How can a nanobody grip a helical surface that offers mostly small alanines and a few leucines, bordered by charged side chains? It has to cover shallow nonpolar patches without stranding the nearby charges. The target is a mycothiol-dependent maleylpyruvate isomerase metal-binding domain-containing protein. All structures and binding outcomes here come from a model, and none is measured.

Target sequence: MTTVSVEDLARACKSVGDLLAEVRPEQWKAPTPCTEWNVREVVAHLVGMDLVFAAMIEGGPMPERGVDRLGDDPVGAYRSSSAALLAAFSGPGVLERSYRGPLGSATGAERLQIRLYDLLAHGWDLAQATQVPARLPEDVAERALAFAQAQLSSQSRTGRFAEPRPVEETAPAIDRLAGFLGRPVPPQL

Starting nanobody: QVQLQESGGGLVQAGGSLRLSCAVSGSTSIADYMGWYRQAPGKQREFVASITSNGSTRYRDSVKGRFTISRDNAKNTVYLQMNSLKPEDTAVYYCNAVFWTDSPHVPIHIYWGQGTQVTVSS

Computed backbone of the complex, before any changes:
Amino acid sequence: MTTVSVEDLARACKSVGDLLAEVRPEQWKAPTPCTEWNVREVVAHLVGMDLVFAAMIEGGPMPERGVDRLGDDPVGAYRSSSAALLAAFSGPGVLERSYRGPLGSATGAERLQIRLYDLLAHGWDLAQATQVPARLPEDVAERALAFAQAQLSSQSRTGRFAEPRPVEETAPAIDRLAGFLGRPVPPQL
Amino acid sequence: QVQLQESGGGLVQAGGSLRLSCAVSGSTSIADYMGWYRQAPGKQREFVASITSNGSTRYRDSVKGRFTISRDNAKNTVYLQMNSLKPEDTAVYYCNAVFWTDSPHVPIHIYWGQGTQVTVSS
């Protein structure tokens, strides 16, 4: 299994941030493949999860639910939360140390990989909703898909992801990851 | 070359105050994120406070209401005002800074200072 790094997470975070910088003002209320969430709400979820993972690593209290962290600058809010996330994972010994989370104890490296494939899936959701290319790194998406496949073959998907949906084997890795995580991926042209 | 220099640490009695500074040199831009962290002997480094380029702040619960983070963008400097200090606040305090780049291959730079000792006597 190829080792995932903080640099992989940083590349994914940057790609999503760059996508968000291209979202037009009228698109922030557009529906997404996450049927419960429009674009703004997906981004609020990403920001919240960045801070949840940072708190888990740093040993701090979980962020308060129901707080609007986007305000008038959702792109800035996302870049700030992703910077906090990356700072947390960059600490010495973090990737080898064990941390408690909703799925039990896992290493910092495993936590990073979980954050990574979830982030990439939502990057896909945002790209679909806005028609802005996410430019998510394909090599990172391949590694994230491999990890997600290994993890979810041995753990319950209940409450986390819908059942995998078929996607062509020749499709981009990001589309195959989205399908594996239960998204309805459109056929290739 | 970007460097972070902490200052303002020292010995203080419980209930006292200190003001830490972290000056960023070698960059023409301000950091997208600056944070203060601390590490007591034998313990894991822990988050204390952070501030973003647009002024949004976060605090560890145990310091909320006692510590205030601020920044002076003209001086490229972040401050941590620490009031009502307790012996439990004794640690080496580290500053960090995070810069997003315009490169997809090296998207971020993260810098750490060398740390400044804060000792709170009972």

Numbering is sequential along each chain, with no antibody scheme applied. Every replacement is made in the binder, and each trial is compared with the working design, the best so far.

At the start, binder Y33 lies on target A83, A84 and A87, while CDR3 reaches from target A10 and K14 across to L86. Binder R58 forms a salt bridge with target E58.

## Trial 1

What does Y33F/N96F/P104N do to the starting design?

Prediction: Affinity is much lower. In CDR1, Y33 loses its hydroxyl over the target's alanines. In CDR3, N96 and P104 have only light contacts to give up, with target A87 and R11/K14 respectively. The variant cannot be placed reliably, so contacts offer no explanation.

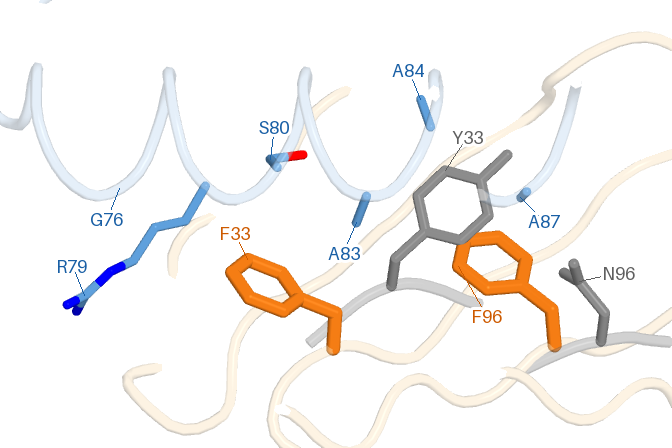
Y33F/N96F near target A83, A84 and A87, with old side chains gray, new ones orange and target residues blue. Only one of the repeated predictions is pictured each time, with dashes for its possible hydrogen bonds; a bond that most other predictions lack is treated as absent in the text.

## Trial 2

How does Y33L/W100L/S103D compare?

Prediction: It scores below the working design. L33 covers only target A83. In CDR3, W100 spans target C13, K14, S82 and L86, whereas L100 packs on just R79 and A83, and D103 merely grazes K14, as serine does. Shrinking two aromatics together may leave too much surface uncovered.

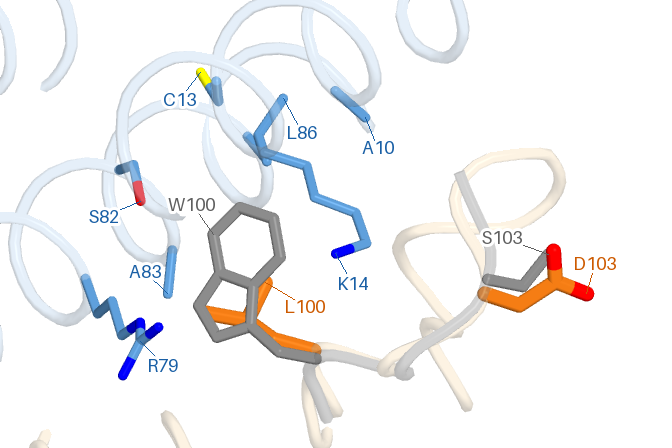
W100L/S103D near target K14, R79, A83 and L86.

## Trial 3

What follows from Y33L/P104D?

Prediction: Affinity increases. L33 again touches fewer alanines than tyrosine, but D104 turns proline's glancing contact into a salt bridge with target K14. That charge pair plausibly outweighs repulsion from nearby target D18, although neither replacement is tested alone. Both enter the working design.

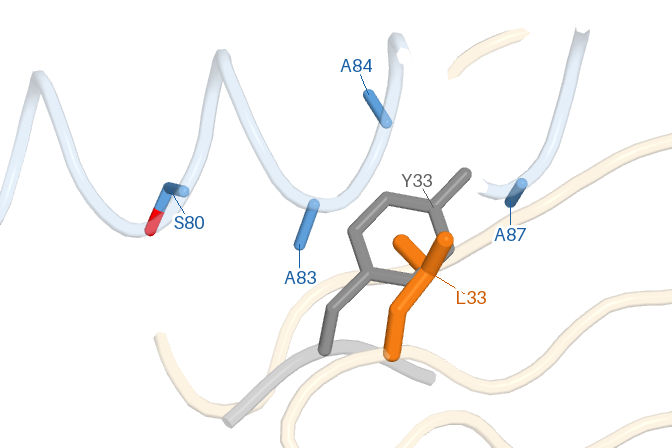
Y33L near target S80, A83, A84 and A87.

## Trial 4

What is the effect of R58T/I110L?

Prediction: The pair is expected to impair binding severely. In CDR2, R58 bridges to target E58 and hydrogen-bonds to the L51 backbone, while short, neutral threonine does neither. CDR3 position 110 only skims the target with either residue, making the lost arginine the likelier cause.

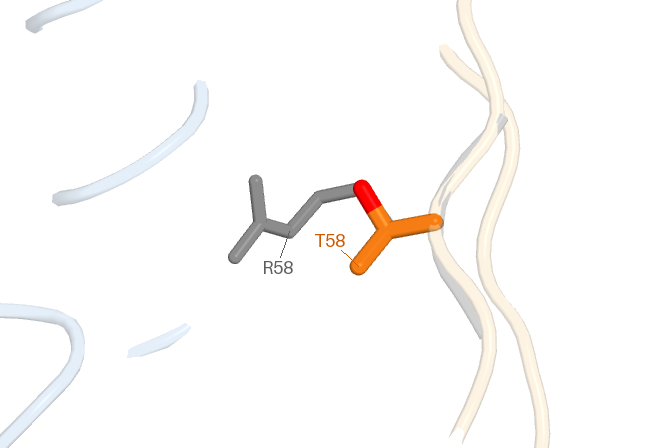
R58T, with the old binder overlaid on the new pose and no target residue close enough to draw.

## Trial 5

How does L33V/Y59H/P107W fare?

Prediction: It scores far below the working design. V33 adds contact with target A87, and H59 in CDR2 changes little. In CDR3, P107 rests against target A10, R11 and K14, but tryptophan only brushes E7. The D104 salt bridge also disappears, suggesting that the bulky ring displaces the loop.

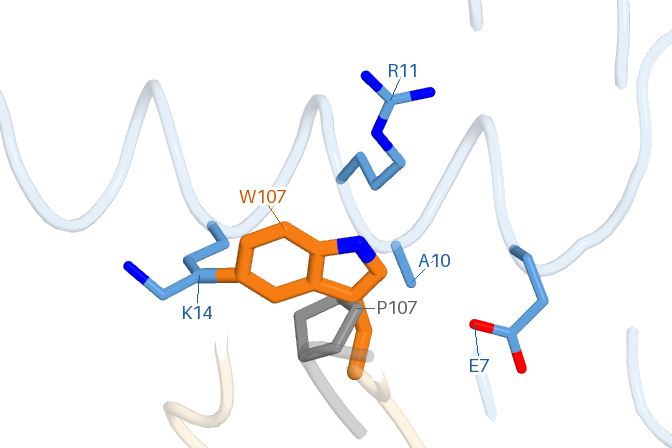
P107W near target E7, A10, R11 and K14.

## Trial 6

What happens with W100L/H105K/H109R?

Prediction: Affinity decreases. L100 reaches target R79 and A83 but gives up tryptophan's packing on K14, S82 and L86. Neither K105 nor R109 finds a stable partner. Their positive charges may be unwelcome on a loop facing target R11 and K14.

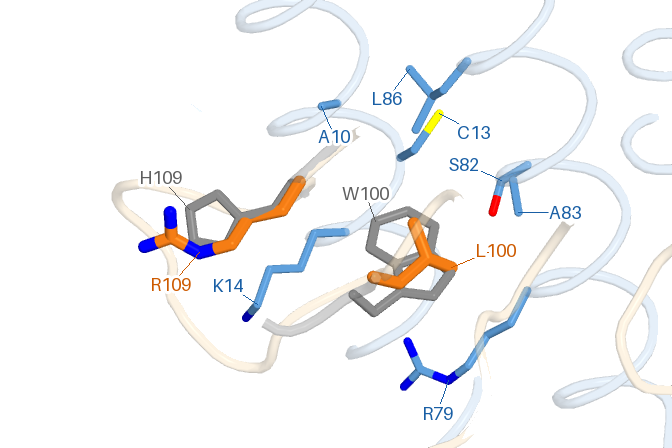
W100L/H109R near target K14, R79, A83 and L86.

## Trial 7

What comes of L33P/N54D/I110K?

Prediction: Affinity is far lower. Proline replaces the leucine on target A83, D54 charges a CDR2 position without steady contacts, and K110 charges one bordering target L86 and A87. Proline could distort CDR1, but with no dependable pose the cause stays open.

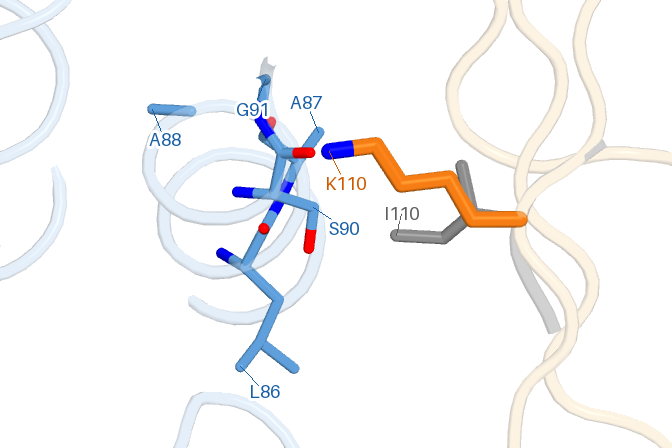
I110K, overlaid on the earlier pose, near target L86, A87 and S90.

## Trial 8

Where does L33P/P107F stand?

Prediction: It scores well below the working design, and its placement is uncertain. Both replaced residues pack on the target, L33 on A83 and P107 on A10, R11 and K14. Moving proline into one loop and out of another could reshape either.

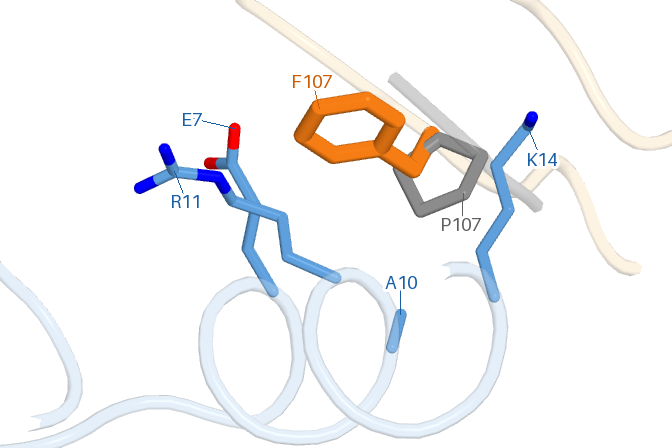
P107F near target E7, A10, R11 and K14.

## Trial 9

What does Y59P/P107G/I108V bring?

Prediction: Affinity is lower. P59 loses tyrosine's faint contact with target G60 and P61, and G107 retains only a touch on K14. V108 keeps target L86 and adds K14. The pose shifts, breaking framework packing on target E58, P92 and R97, perhaps because glycine loosens CDR3.

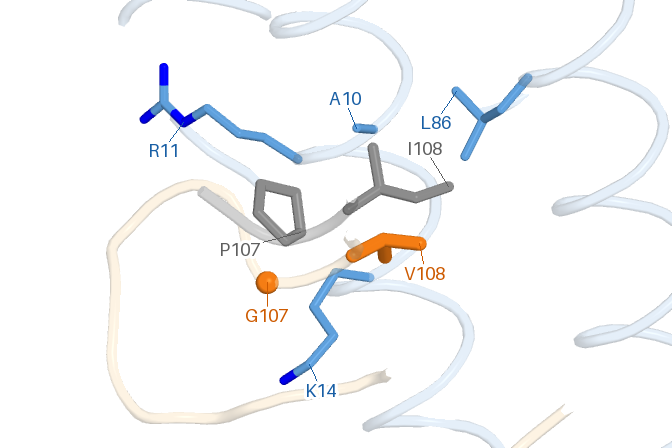
I108V/P107G near target A10, R11, K14 and L86.

## Trial 10

What does S103R do alone?

Prediction: Affinity decreases sharply. Serine grazes target K14, whereas arginine makes no lasting contact, and neighboring D104 loses its salt bridge. A positive charge here may repel the lysine or compete for the aspartate.

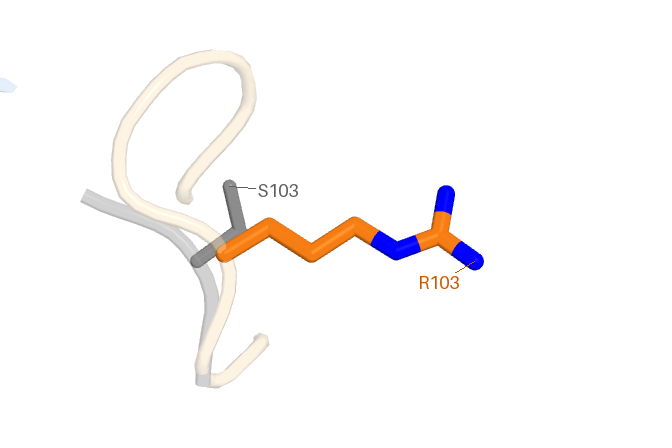
S103R, with no target residue close enough to draw.

## Trial 11

How does P107N change things?

Prediction: It is expected to impair binding greatly. Proline's packing gives way to weak touches on target E7, R11 and K14, and binder W100 slips off target S82 and A83. This single replacement suggests that proline both supplies a compact nonpolar surface and holds the loop in shape.

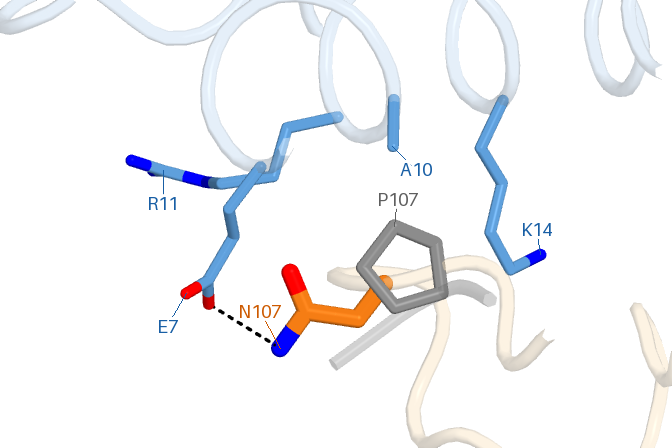
P107N near target E7, A10, R11 and K14.

## Trial 12

What results from V98I/D104G?

Prediction: Affinity is considerably lower. Either residue at CDR3 position 98 makes only slight contact with the target's alanines. G104 loses the salt bridge to target K14, which binder D102 takes over. The substitute pairing may be poorer, or glycine may leave the loop too flexible.

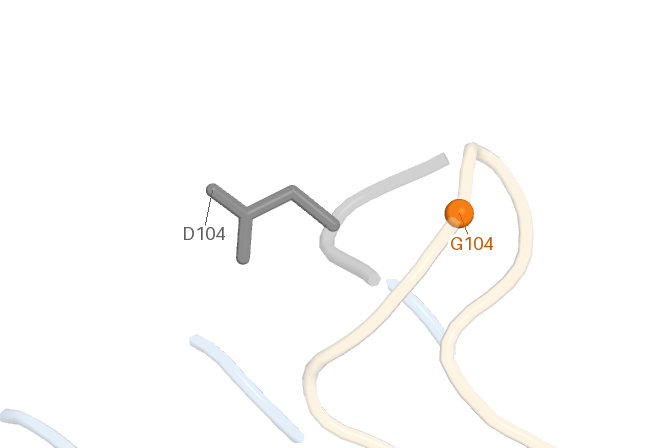
D104G, with the old binder overlaid on the new pose and no target residue close enough to draw.

## Trial 13

How does P107R perform?

Prediction: It scores far below the working design, with no trustworthy pose. A long, positive side chain replaces the proline against target R11 and K14, so charge repulsion probably compounds the loss of the ring.

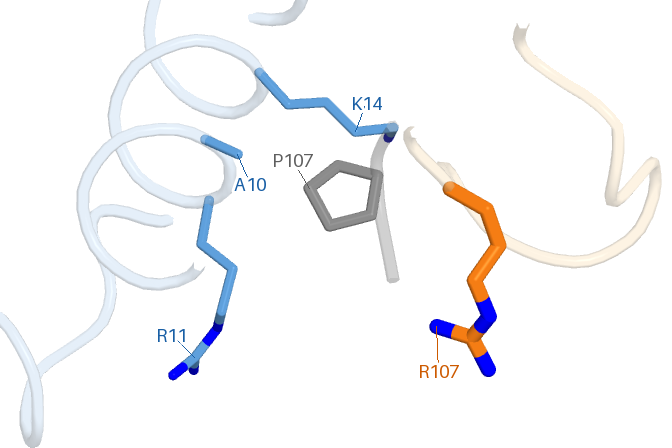
P107R, overlaid on the earlier pose, near target A10, R11 and K14.

## Trial 14

What about D102G/P107E?

Prediction: Affinity decreases steeply. G102 skims target K14, as aspartate does. E107 abandons proline's packing and ends up beside the like-charged target E7, and the pose shifts. Nearby basic residues apparently do not make this a good place for an acid.

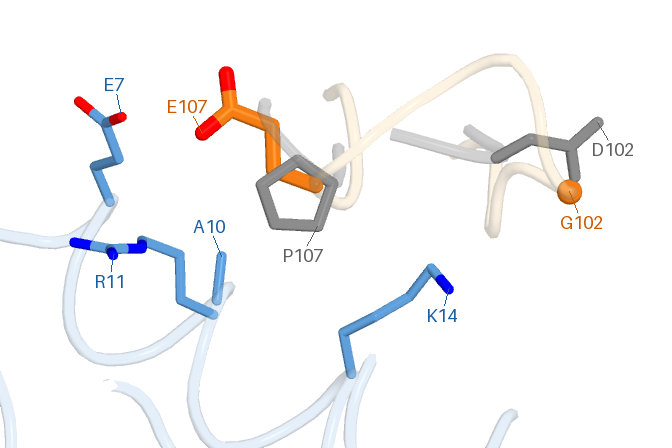
P107E/D102G near target E7, A10, R11 and K14.

## Trial 15

What is the outcome of S56L/S103D/I108F?

Prediction: Affinity is higher. F108 keeps isoleucine's contact with target L86 and extends to A10. In CDR2, L56 lightly touches target L51, where serine has no steady contact, while D103 still only grazes K14. Elsewhere, binder D32 gains a salt bridge to target R79, and binder N54 a hydrogen bond to S80. Broader nonpolar coverage may help, but the credit cannot be divided. All three replacements join the working design.

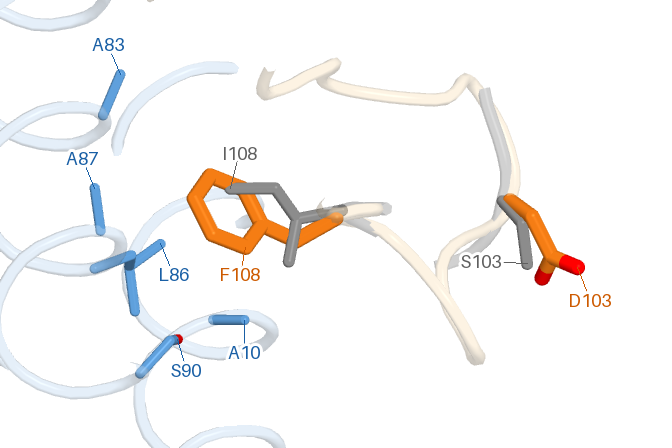
I108F/S103D near target A10, L86 and A87.

## Trial 16

What does W100L do on this background?

Prediction: It is expected to improve binding. Leucine gives up target C13, K14, S82 and L86, but packs on R79 and makes a backbone hydrogen bond to it. Binder F108 now reaches target V6, and V98 settles on A87. The smaller residue may let CDR3 seat better beside F108. The losses in trials 2 and 6 could therefore reflect either their other replacements or their background. L100 is carried forward.

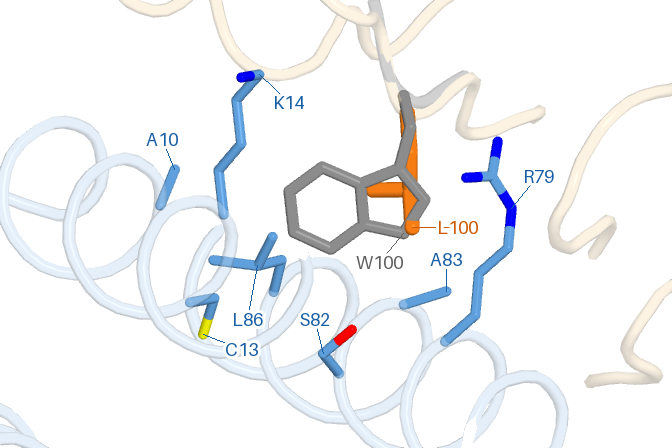
W100L near target C13, K14, R79, S82 and L86.

## Trial 17

How does N54E/L100G compare?

Prediction: Affinity is much lower. N54's hydrogen bond to target S80 and L100's hold on R79 both vanish. The binder adopts a different pose, with E54 pairing with target R97 and the G100 backbone bonding to target R111. These contacts apparently do not compensate.

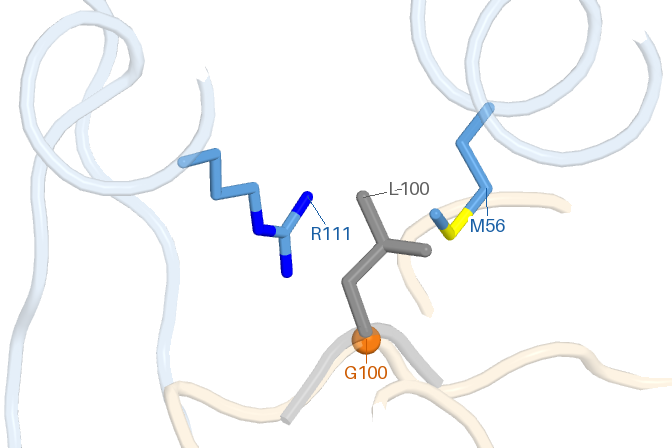
L100G near target M56 and R111, with the old binder overlaid on the new pose.

## Trial 18

What follows from D104W/P107W?

Prediction: The variant scores far below the working design and cannot be positioned with confidence. Two bulky rings replace the acid paired with target K14 and the proline packed beside it, probably removing both supports on that helix.

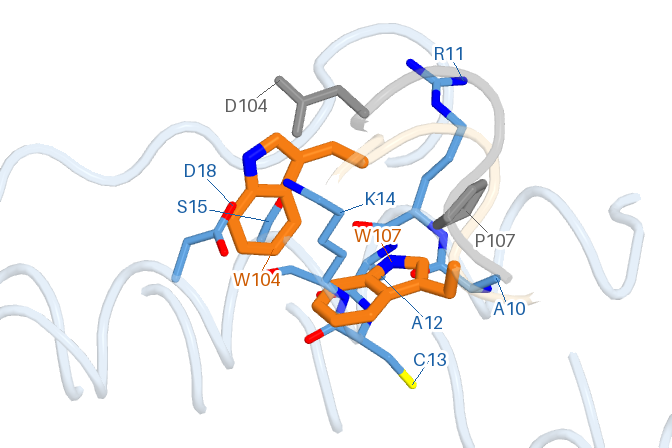
P107W/D104W, overlaid on the earlier pose, near target A10, R11, K14 and D18.

## What this target wants

The best design comes from trial 16 and carries Y33L/S56L/W100L/S103D/P104D/I108F. Its predicted affinity is far higher than that of the start, and its interface is modelled with confidence.

Final nanobody: QVQLQESGGGLVQAGGSLRLSCAVSGSTSIADLMGWYRQAPGKQREFVASITSNGLTRYRDSVKGRFTISRDNAKNTVYLQMNSLKPEDTAVYYCNAVFLTDDDHVPFHIYWGQGTQVTVSS

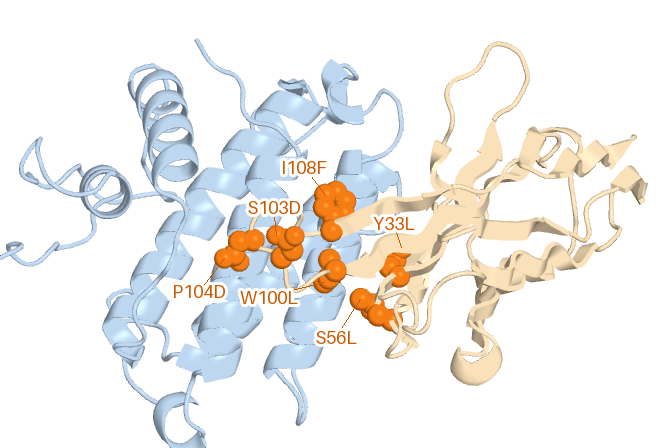
The final complex, with the target pale blue, the binder pale orange and side chains that differ from the start as orange spheres.

The predictions favor nonpolar cover in the center: binder L33 over target A83, A84 and A87, and F108 over target V6, A10 and L86. In that setting, leucine suits position 100 better than tryptophan. The clearest preference is for proline at 107, against target A10, R11 and K14, since every variant lacking it scores lower.

Around this core, the favored design pairs complementary charges: binder D104 with target K14, binder R58 with target E58, and binder D32 with target R79. Binder N54 hydrogen-bonds to target S80, and the framework rests on target E58, P92 and R97.

The predictions argue against replacing P107 or putting arginine at 103. On evidence from combined replacements only, they also disfavor proline at 33, glycine at 100, and removing the charge at 58 or 104.